Target, large ribosomal subunit protein eL30: MVATKKTKKSLESINSRLQLVMKSGKYVLGYKQTLKMIRHGKVKLVILANNCPALRKSEVEYYAMLAKTGVHHYSGNNIELGTACGKYYRVCTLAIIDPGDSDIIRNMPEQTGEK

Starting nanobody, numbered sequentially along the chain: QVQLVESGGGLVQAGGSLRLSCTASGRTFDDYSIAWFRQAPGKEREFLATVDVATGYTYYMDSVKGRFTISRDKGKNTVYLQMDSLKPEDTAVYYCTAANEDDPEEEYWGQGTQVTVSS

Predicted complex (target, then binder):
């Protein structure tokens, strides 16, 4: 089996932008805080790990839809998302409140925008 | 609140192996990711590896990938760090930490265990 680099290149791009949000922006981590911030209209973008539990994923997507907040389905698992955020722990769900110096909102990954 | 206790450190010859243990008390182990750090004299604390206790997913820094293996035993509330092919440069105090994404300001640290690798 020959490994490909397509998904890895996409992850590296978003990971760099996430790191800049962590350094220069405002965010919340975790399911509870993400839902709270979505309900209060504070969220610019939600990111979900690929192994986010299905019920939690559906709930977050629903509230994000009502709030007209974009959702990005990160291609890595919760540990990969956590380490991409510069954390030493898993992150299943995060909400970006203020991207700071990052262009992550402007250069949103192609996996958003489904009707 | 969680208390973490590291054990298993000691003196070992270069090329040898050690297994460190990190045992948690107080709260449900599954709620946490457990990470290993080390700090050598005069150097900054270095992150090594982490595991999500609930799923078993892991991440390793390149400096230890292939030589160190992190694992968990949920029944014993314990995470292990198996360190193989040890080098004198691995000499440090090793710490485990526990953290949870829903309470990111609550990060728990053990007191550390000394690992000394002689040539």
């Amino acid at each position: 089996m020959v490994a490909t680099k397509k998904t890895k290149k996409s992850l590296e791009s978003i990971n760099s932008r996430l790191q800049l949000v962590m350094k220069s922006g405002k965010y919340v981590l975790g399911y509870k805080q993400t839902l709270k911030m979505i309900r209060h209209g504070k969220v610019k973008l939600v990111i979900l790990a690929n192994n986010c539990p299905a019920l939690r994923k559906s709930e977050v997507e629903y509230y994000a839809m009502l709030a007209k907040t974009g959702v990005h389905h990160y291609s890595g698992n919760n540990i990969e998302l956590g380490t991409a955020c510069g954390k030493y722990y898993r992150v299943c769900t995060l909400a970006i409140i203020d991207p700071g110096d990052s262009d992550i909102i402007r250069n949103m990954p192609e996996q958003t925008g489904e009707k | 609140q969680v208390q973490l206790v590291e054990s298993g450190g000691g003196l070992v010859q270069a090329g040898g192996s050690l297994r460190l243990s990190c045992t948690a008390s107080g709260r449900t182990f599954d709620d946490y990711s457990i990470a290993w750090f080390r700090q050598a004299p005069g150097k900054e604390r270095e992150f090594l590896a982490t595991v999500d206790v609930a799923t078993g997913y892991t991440y390793y820094m390149d400096s230890v990938k292939g030589r160190f293996t992190i694992s968990r035993d949920k029944g014993k509330n314990t995470v292990y760090l198996q360190m193989d092919s040890l080098k004198p440069e691995d000499t440090a105090v090793y710490y485990c930490t526990a953290a949870n994404e829903d309470d990111p300001e609550e990060e728990y640290w053990g007191q550390g265990t000394q690992v000394t690798v002689s040539s």

All structures and effects described here are predicted by models, and none has been tested in an experiment.

## Step 1: Y32W/P104E

Y32W in CDR1 and P104E in CDR3 gave a predicted loss against the starting design. The binder's Y32 had only grazed target R90, and P104 had grazed target Y89. With a larger ring and a new charge in their places, the complex could not be modelled with confidence. Such light contacts do not explain the loss, though either residue may have helped shape its loop.

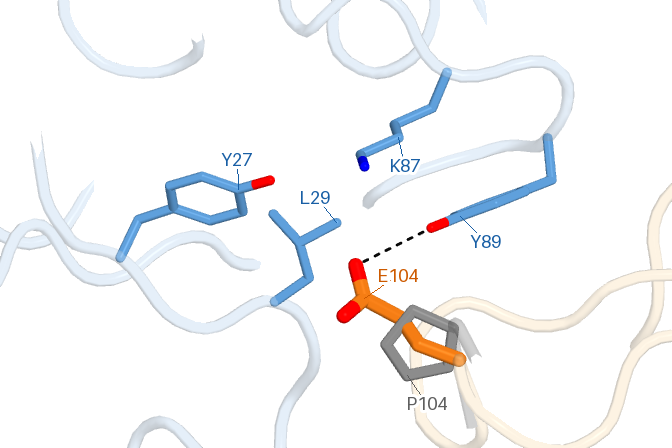
P104E near target Y27, L29, K87 and Y89, with the old side chain in gray, the new one in orange and the target's residues in blue. In every panel, a dashed line is a polar contact in that particular model; the text counts only contacts that most of the models share.

## Step 2: A35V/E101Q

With A35V in CDR1 and E101Q in CDR3, computed binding went down sharply. A35 had sat at the edge of target Y88, while E101 had packed against target G30, Y89, V91 and C92 and hydrogen-bonded to the C92 backbone. No reliable pose remained. Glutamine may have been a poorer hydrogen-bond acceptor, or valine may have crowded Y88.

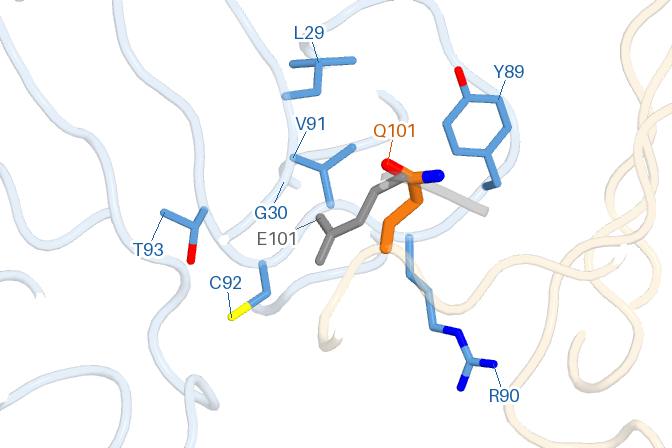
E101Q beside target L29, G30 and Y89 through T93.

## Step 3: Y59K/A99I

Y59K in CDR2 and A99I in CDR3 came out ahead in the prediction. Y59 had rested on target T83, and lysine hydrogen-bonded to it instead. A99 had packed on target Y89, and isoleucine reached Y88 as well, plausibly burying more aromatic surface.

The pose shifted. Binder T97 gained a hydrogen bond to Y88, and E101 hydrogen-bonded to target N78 and packed on R90. Binder D31 and S33 lost their hydrogen bonds with R90, and T50 lost its bond to the Y88 backbone. Neither swap could take the credit alone, and both entered the parent sequence.

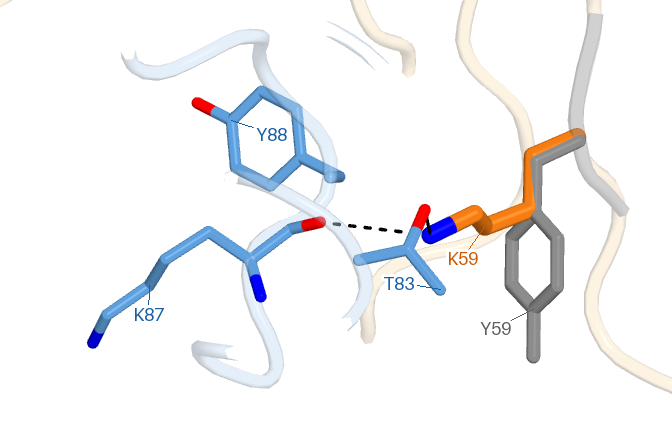
Y59K near target T83, K87 and Y88, with the old binder laid onto the new pose.

## Step 4: T50P/I99V

T50P in CDR2 and I99V in CDR3 were predicted to destabilize the complex severely. Both original residues had packed on target Y88, with I99 also covering Y89, and the variant had no dependable pose. Proline may have distorted the strand by removing a backbone NH, and the shorter valine may have covered less of the tyrosines.

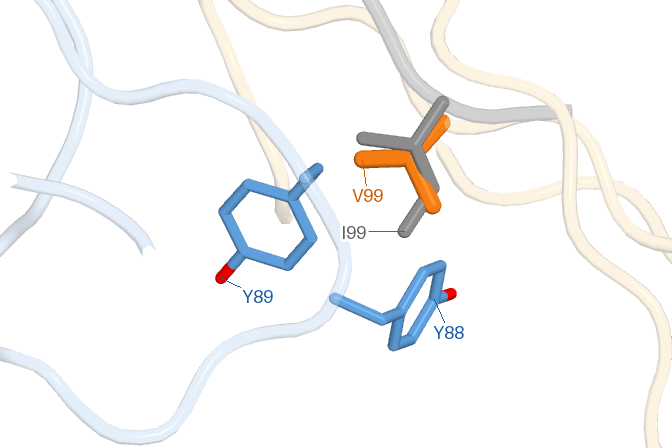
I99V beside target Y88 and Y89.

## Step 5: I99F/D102A

The CDR3 pair I99F/D102A produced a large predicted loss. Besides the packing of I99 on the target tyrosines, the parent sequence had D102 lying on target Y31, pairing backbone to backbone with Y31 and K32, and forming a salt bridge with target R56. The variant could not be placed confidently. Alanine cannot make that bridge, and phenylalanine may have been too bulky.

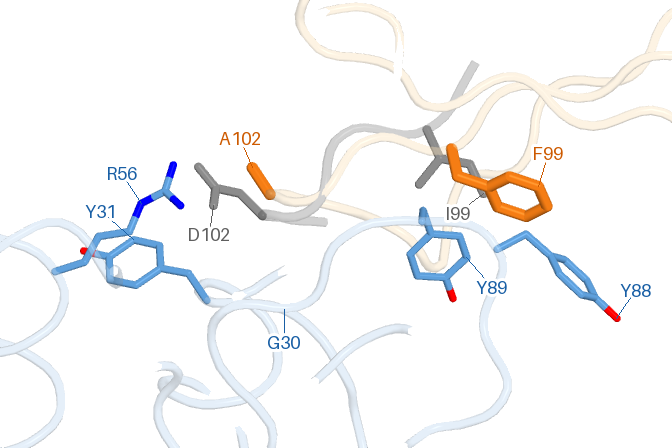
D102A and I99F with target G30, Y31, R56, Y88 and Y89.

## Step 6: T97I/D102Q

Computed binding went down with T97I/D102Q, both in CDR3. Isoleucine lacked the hydroxyl that had bonded to target Y88 and hardly touched the ring. Q102 kept the backbone pairing with target Y31 and K32 but no longer packed on Y31, and it lay against R56 without a salt bridge. Binder E101 took over that bridge, giving up its links to target N78 and R90. The D31 backbone regained its bond to R90, which apparently did not compensate.

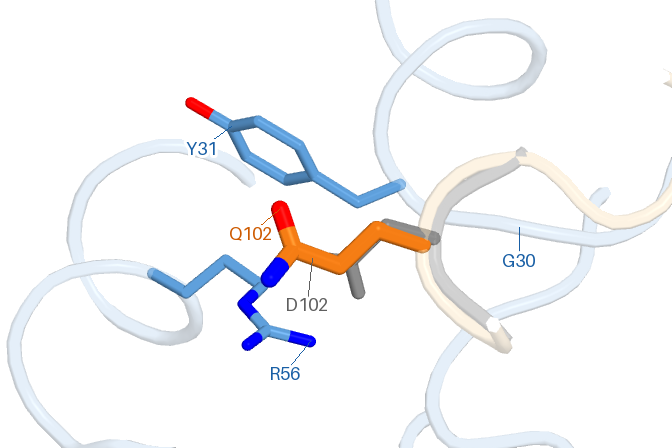
D102Q near target G30, Y31 and R56.

## Step 7: Y57L

On its own, the CDR2 swap Y57L came out behind in the prediction. Leucine packed on target I79 as tyrosine had, while binder T97 lost its hydrogen bond to target Y88. In this pose the smaller side chain may have covered I79 less well, but the contacts offer no firm explanation.

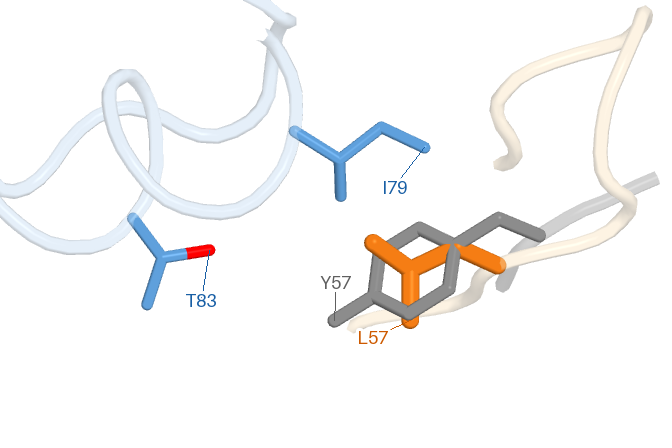
Y57L beside target I79 and T83.

## Step 8: T50Y/I99M

T50Y in CDR2 with I99M in CDR3 was predicted to diminish binding. Y50 still packed on target Y88, but M99 held only Y89. Binder A35 and T97 also lost hold of Y88, and E101 traded its bond to target N78 for packing on G30, V91 and C92. A big ring at 50 or an unbranched chain at 99 may have loosened the fit around Y88.

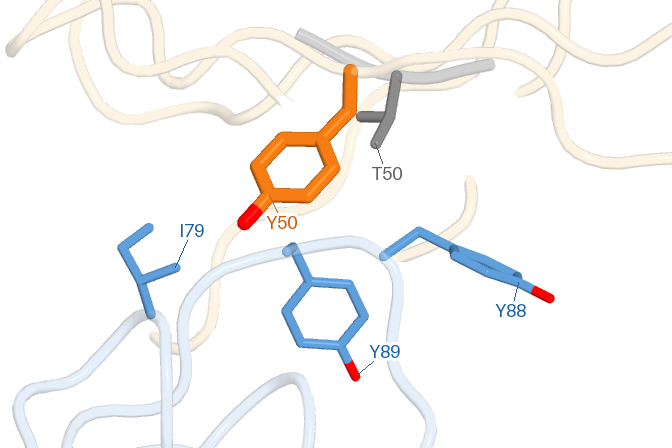
T50Y with target I79, Y88 and Y89.

## Step 9: K59Y/E105D

K59Y, which restored the original CDR2 residue, and E105D in CDR3 led to a steep predicted loss. K59 had hydrogen-bonded to target T83 and E105 had packed on target Q33, but the variant's placement was uncertain. Tyrosine had been compatible with the starting pose, so it may have suited the shifted one less, or aspartate may have been too short.

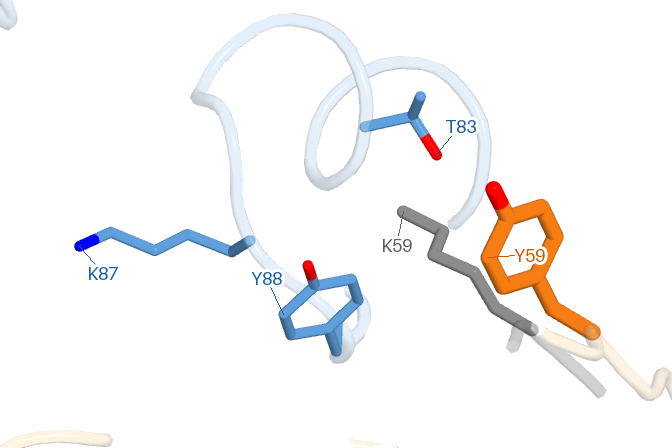
K59Y near target T83, K87 and Y88.

## Step 10: D30Q/A35L

The CDR1 swaps D30Q/A35L were predicted to destabilize the complex. D30 had brushed target R90, and glutamine found no lasting partner. L35 packed on target Y88 as alanine had, but binder F37 lost its packing on that residue, and T97 and E107 lost their hydrogen bonds to it. Leucine seemed to push Y88 away from its other neighbours.

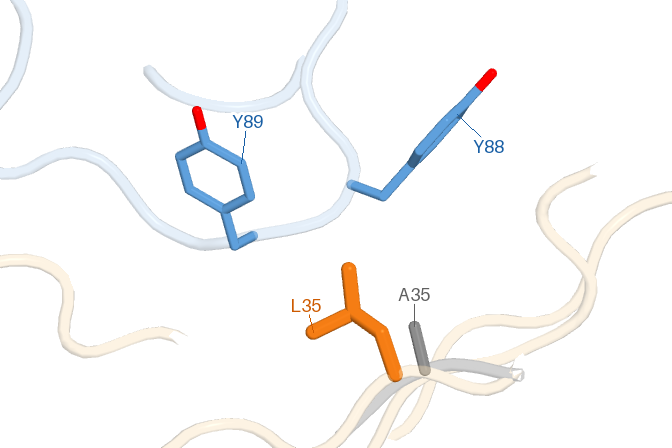
A35L beside target Y88 and Y89.

## Step 11: D102E

Lengthening the CDR3 acid with D102E gave a predicted loss. Glutamate preserved the backbone pairing with target Y31 and K32 and the salt bridge with R56, but it packed on R56 instead of Y31, as glutamine had. Charge alone was therefore not enough, and the shorter aspartate probably fitted better against Y31.

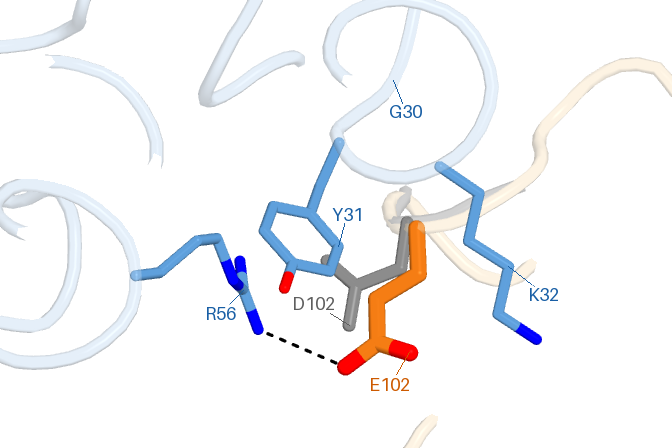
D102E with target G30, Y31, K32 and R56.

## Step 12: Y57E/E105L

Y57E in CDR2 and E105L in CDR3 fell behind the parent sequence in the prediction. L105 kept the packing on target Q33. E57, however, only skimmed target I79 and R90, where tyrosine had packed on I79, and binder T50 came off Y88. A carboxylate was probably a poor partner for the nonpolar I79, although the swap was not tried alone.

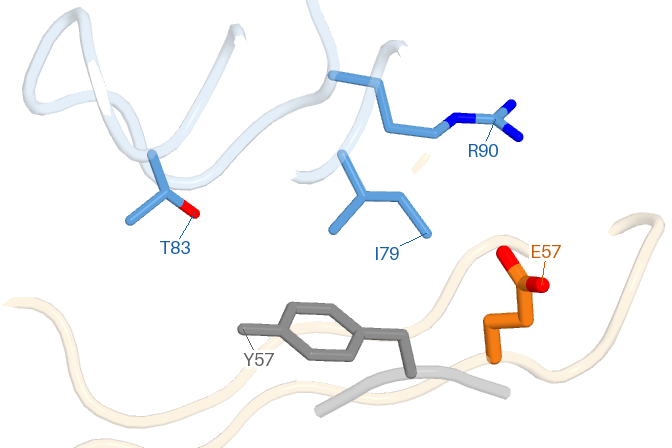
Y57E near target I79, T83 and R90.

## Step 13: T50V

The single CDR2 swap T50V was predicted to boost binding. Valine packed on target Y88 just as threonine had, with a methyl replacing the hydroxyl. That hydroxyl had lacked a target partner since step 3, so a nonpolar group of similar size probably suited the ring better. The gain came despite the loss of binder T97's hydrogen bond to Y88, and V50 joined the parent sequence.

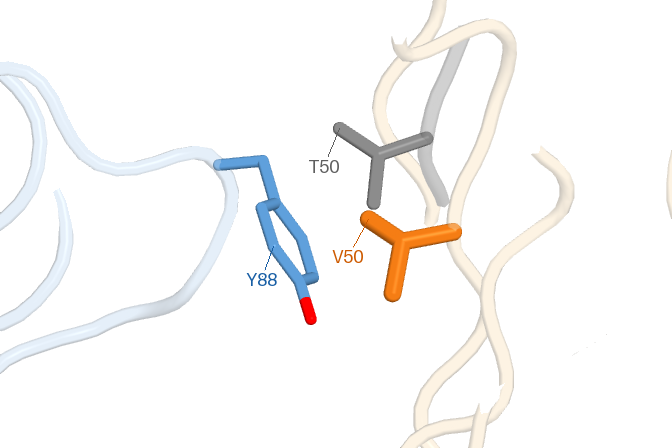
T50V against target Y88.

## Step 14: A35L

When A35L was tried alone in CDR1, computed binding went down. Leucine again packed on target Y88, but binder V50 and I99 no longer did, and E107 lost its hydrogen bond there. This supported the reading from step 10 that a larger residue at 35 displaces better contacts.

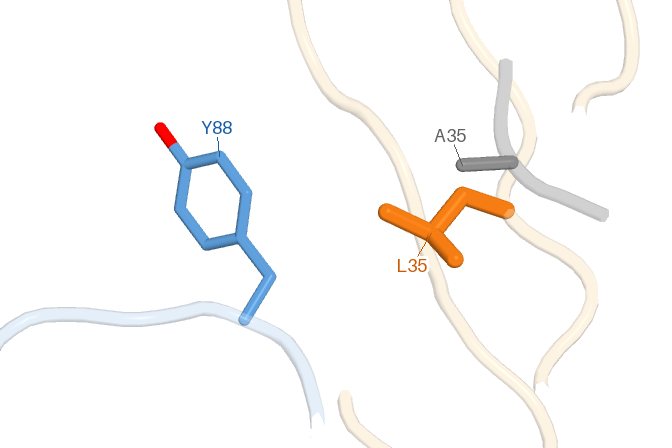
A35L against target Y88.

## Step 15: T55V/D103N

T55V in CDR2 and D103N in CDR3 brought a predicted loss. Position 55 stayed at the fringe of target R90. D103 had packed on target K32 and hydrogen-bonded to Q33, whereas asparagine made only glancing contact with them. Binder K59 recovered a hydrogen bond to target T83 that had lapsed in the parent sequence. The weaker hold on K32 and Q33 may have mattered in this pose, but the swaps were not separated.

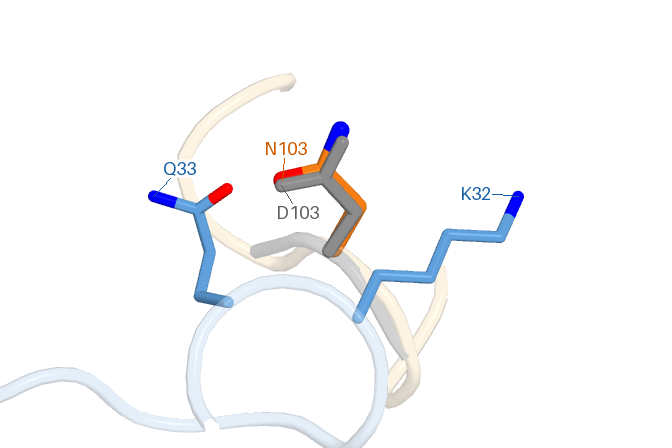
D103N beside target K32 and Q33.

## Step 16: K59R/D103P

K59R in CDR2 with D103P in CDR3 was predicted to diminish binding greatly. K59 had been in light contact with target T83, K87 and Y88, and D103 had held target K32 and Q33. No trustworthy pose emerged. Proline may have bent CDR3 next to the backbone pairing of D102, or arginine may have been too large for its site.

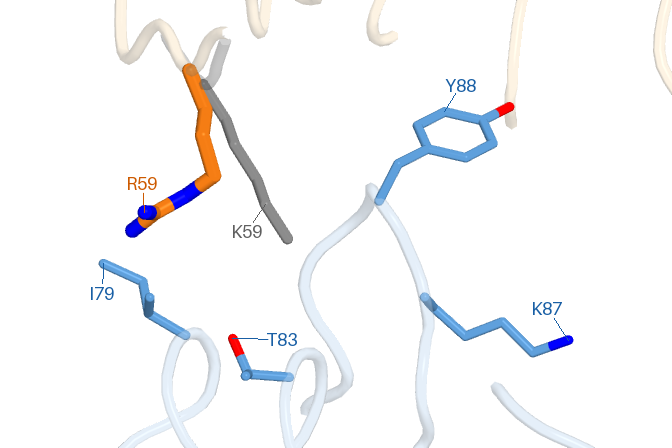
K59R near target I79, T83, K87 and Y88, with the variant laid onto the earlier design's pose.

## Step 17: Y57L/D103T

Y57L in CDR2 and D103T in CDR3 gave a large predicted gain. The pose shifted, and L57 packed on target N77, where tyrosine had lain on I79 and R90. T103 gave up aspartate's contacts with target K32 and Q33 and made no stable new ones. Binder D102 lost its backbone-to-backbone pairing with target Y31 and K32 and its bridge to R56. In return, the binder's D31 backbone bonded to R90 again, while S33 packed on Y89 and bonded to the R90 backbone.

Y57L had come out behind in step 7, so the benefit probably depended on T103, on V50 or on the combination, perhaps by letting CDR1 settle onto the target. Both swaps were kept.

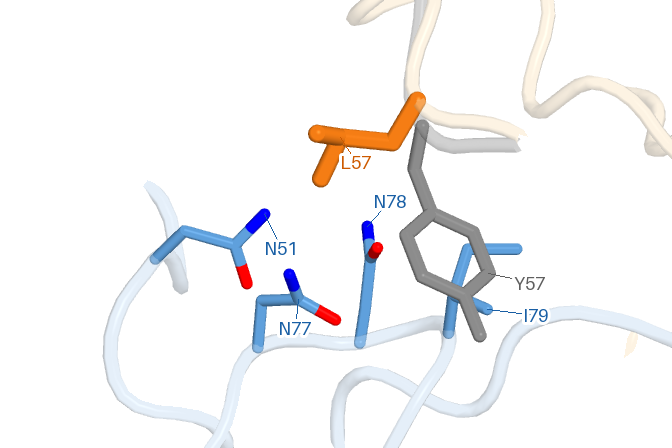
Y57L near target N51, N77, N78 and I79, with the old binder laid onto the new pose.

## The final design

The best design carried T50V/Y57L/Y59K/A99I/D103T. It came out far ahead of the start in the prediction, with a confidently modelled interface.

Final sequence: QVQLVESGGGLVQAGGSLRLSCTASGRTFDDYSIAWFRQAPGKEREFLAVVDVATGLTKYMDSVKGRFTISRDKGKNTVYLQMDSLKPEDTAVYYCTAINEDTPEEEYWGQGTQVTVSS

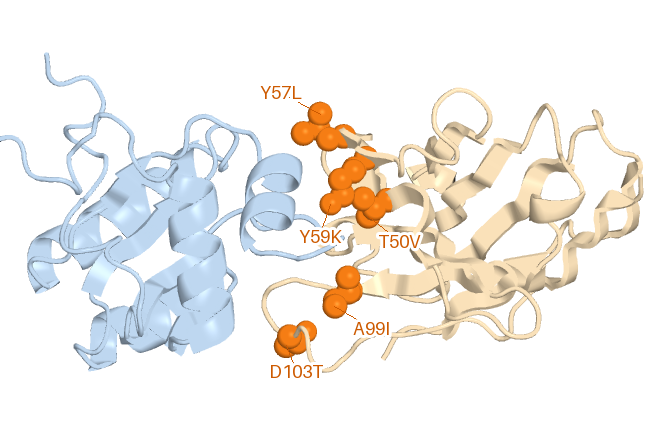
The final complex, with the target in pale blue, the binder in pale orange and the side chains that differ from the start as orange spheres.

## What eL30 wants from a binder

The predictions favor a close, mostly nonpolar fit around target Y88 and Y89. In the final design, binder A35, framework F37 and F47, V50 and I99 surrounded Y88, with E107 adding a hydrogen bond, while I99 and S33 covered Y89. The favored side chains were alanine at 35, valine at 50 and isoleucine at 99.

Around this core, the predictions favor acids and hydrogen bonds to the target's backbone. Binder D52 and E101 formed salt bridges with target R90, which D31 and S33 also held. D52 bonded to target N78, and E101 to the C92 backbone. Aspartate was preferred at 102, where it ended up bonded to the backbone of target Y31, K32 and Q33. Lysine at 59 reached target T83 and the K87 backbone and packed on I79 and Y88. Leucine at 57 was favored only alongside V50 and T103.

The clearest things to avoid are extra bulk at 35 and a longer side chain at 102. Proline at 50 or 103, tyrosine at 50, glutamate at 57, glutamine at 101 and replacements of K59 or I99 also appeared in designs with lower predicted binding, but always with a second swap, so those warnings are less certain.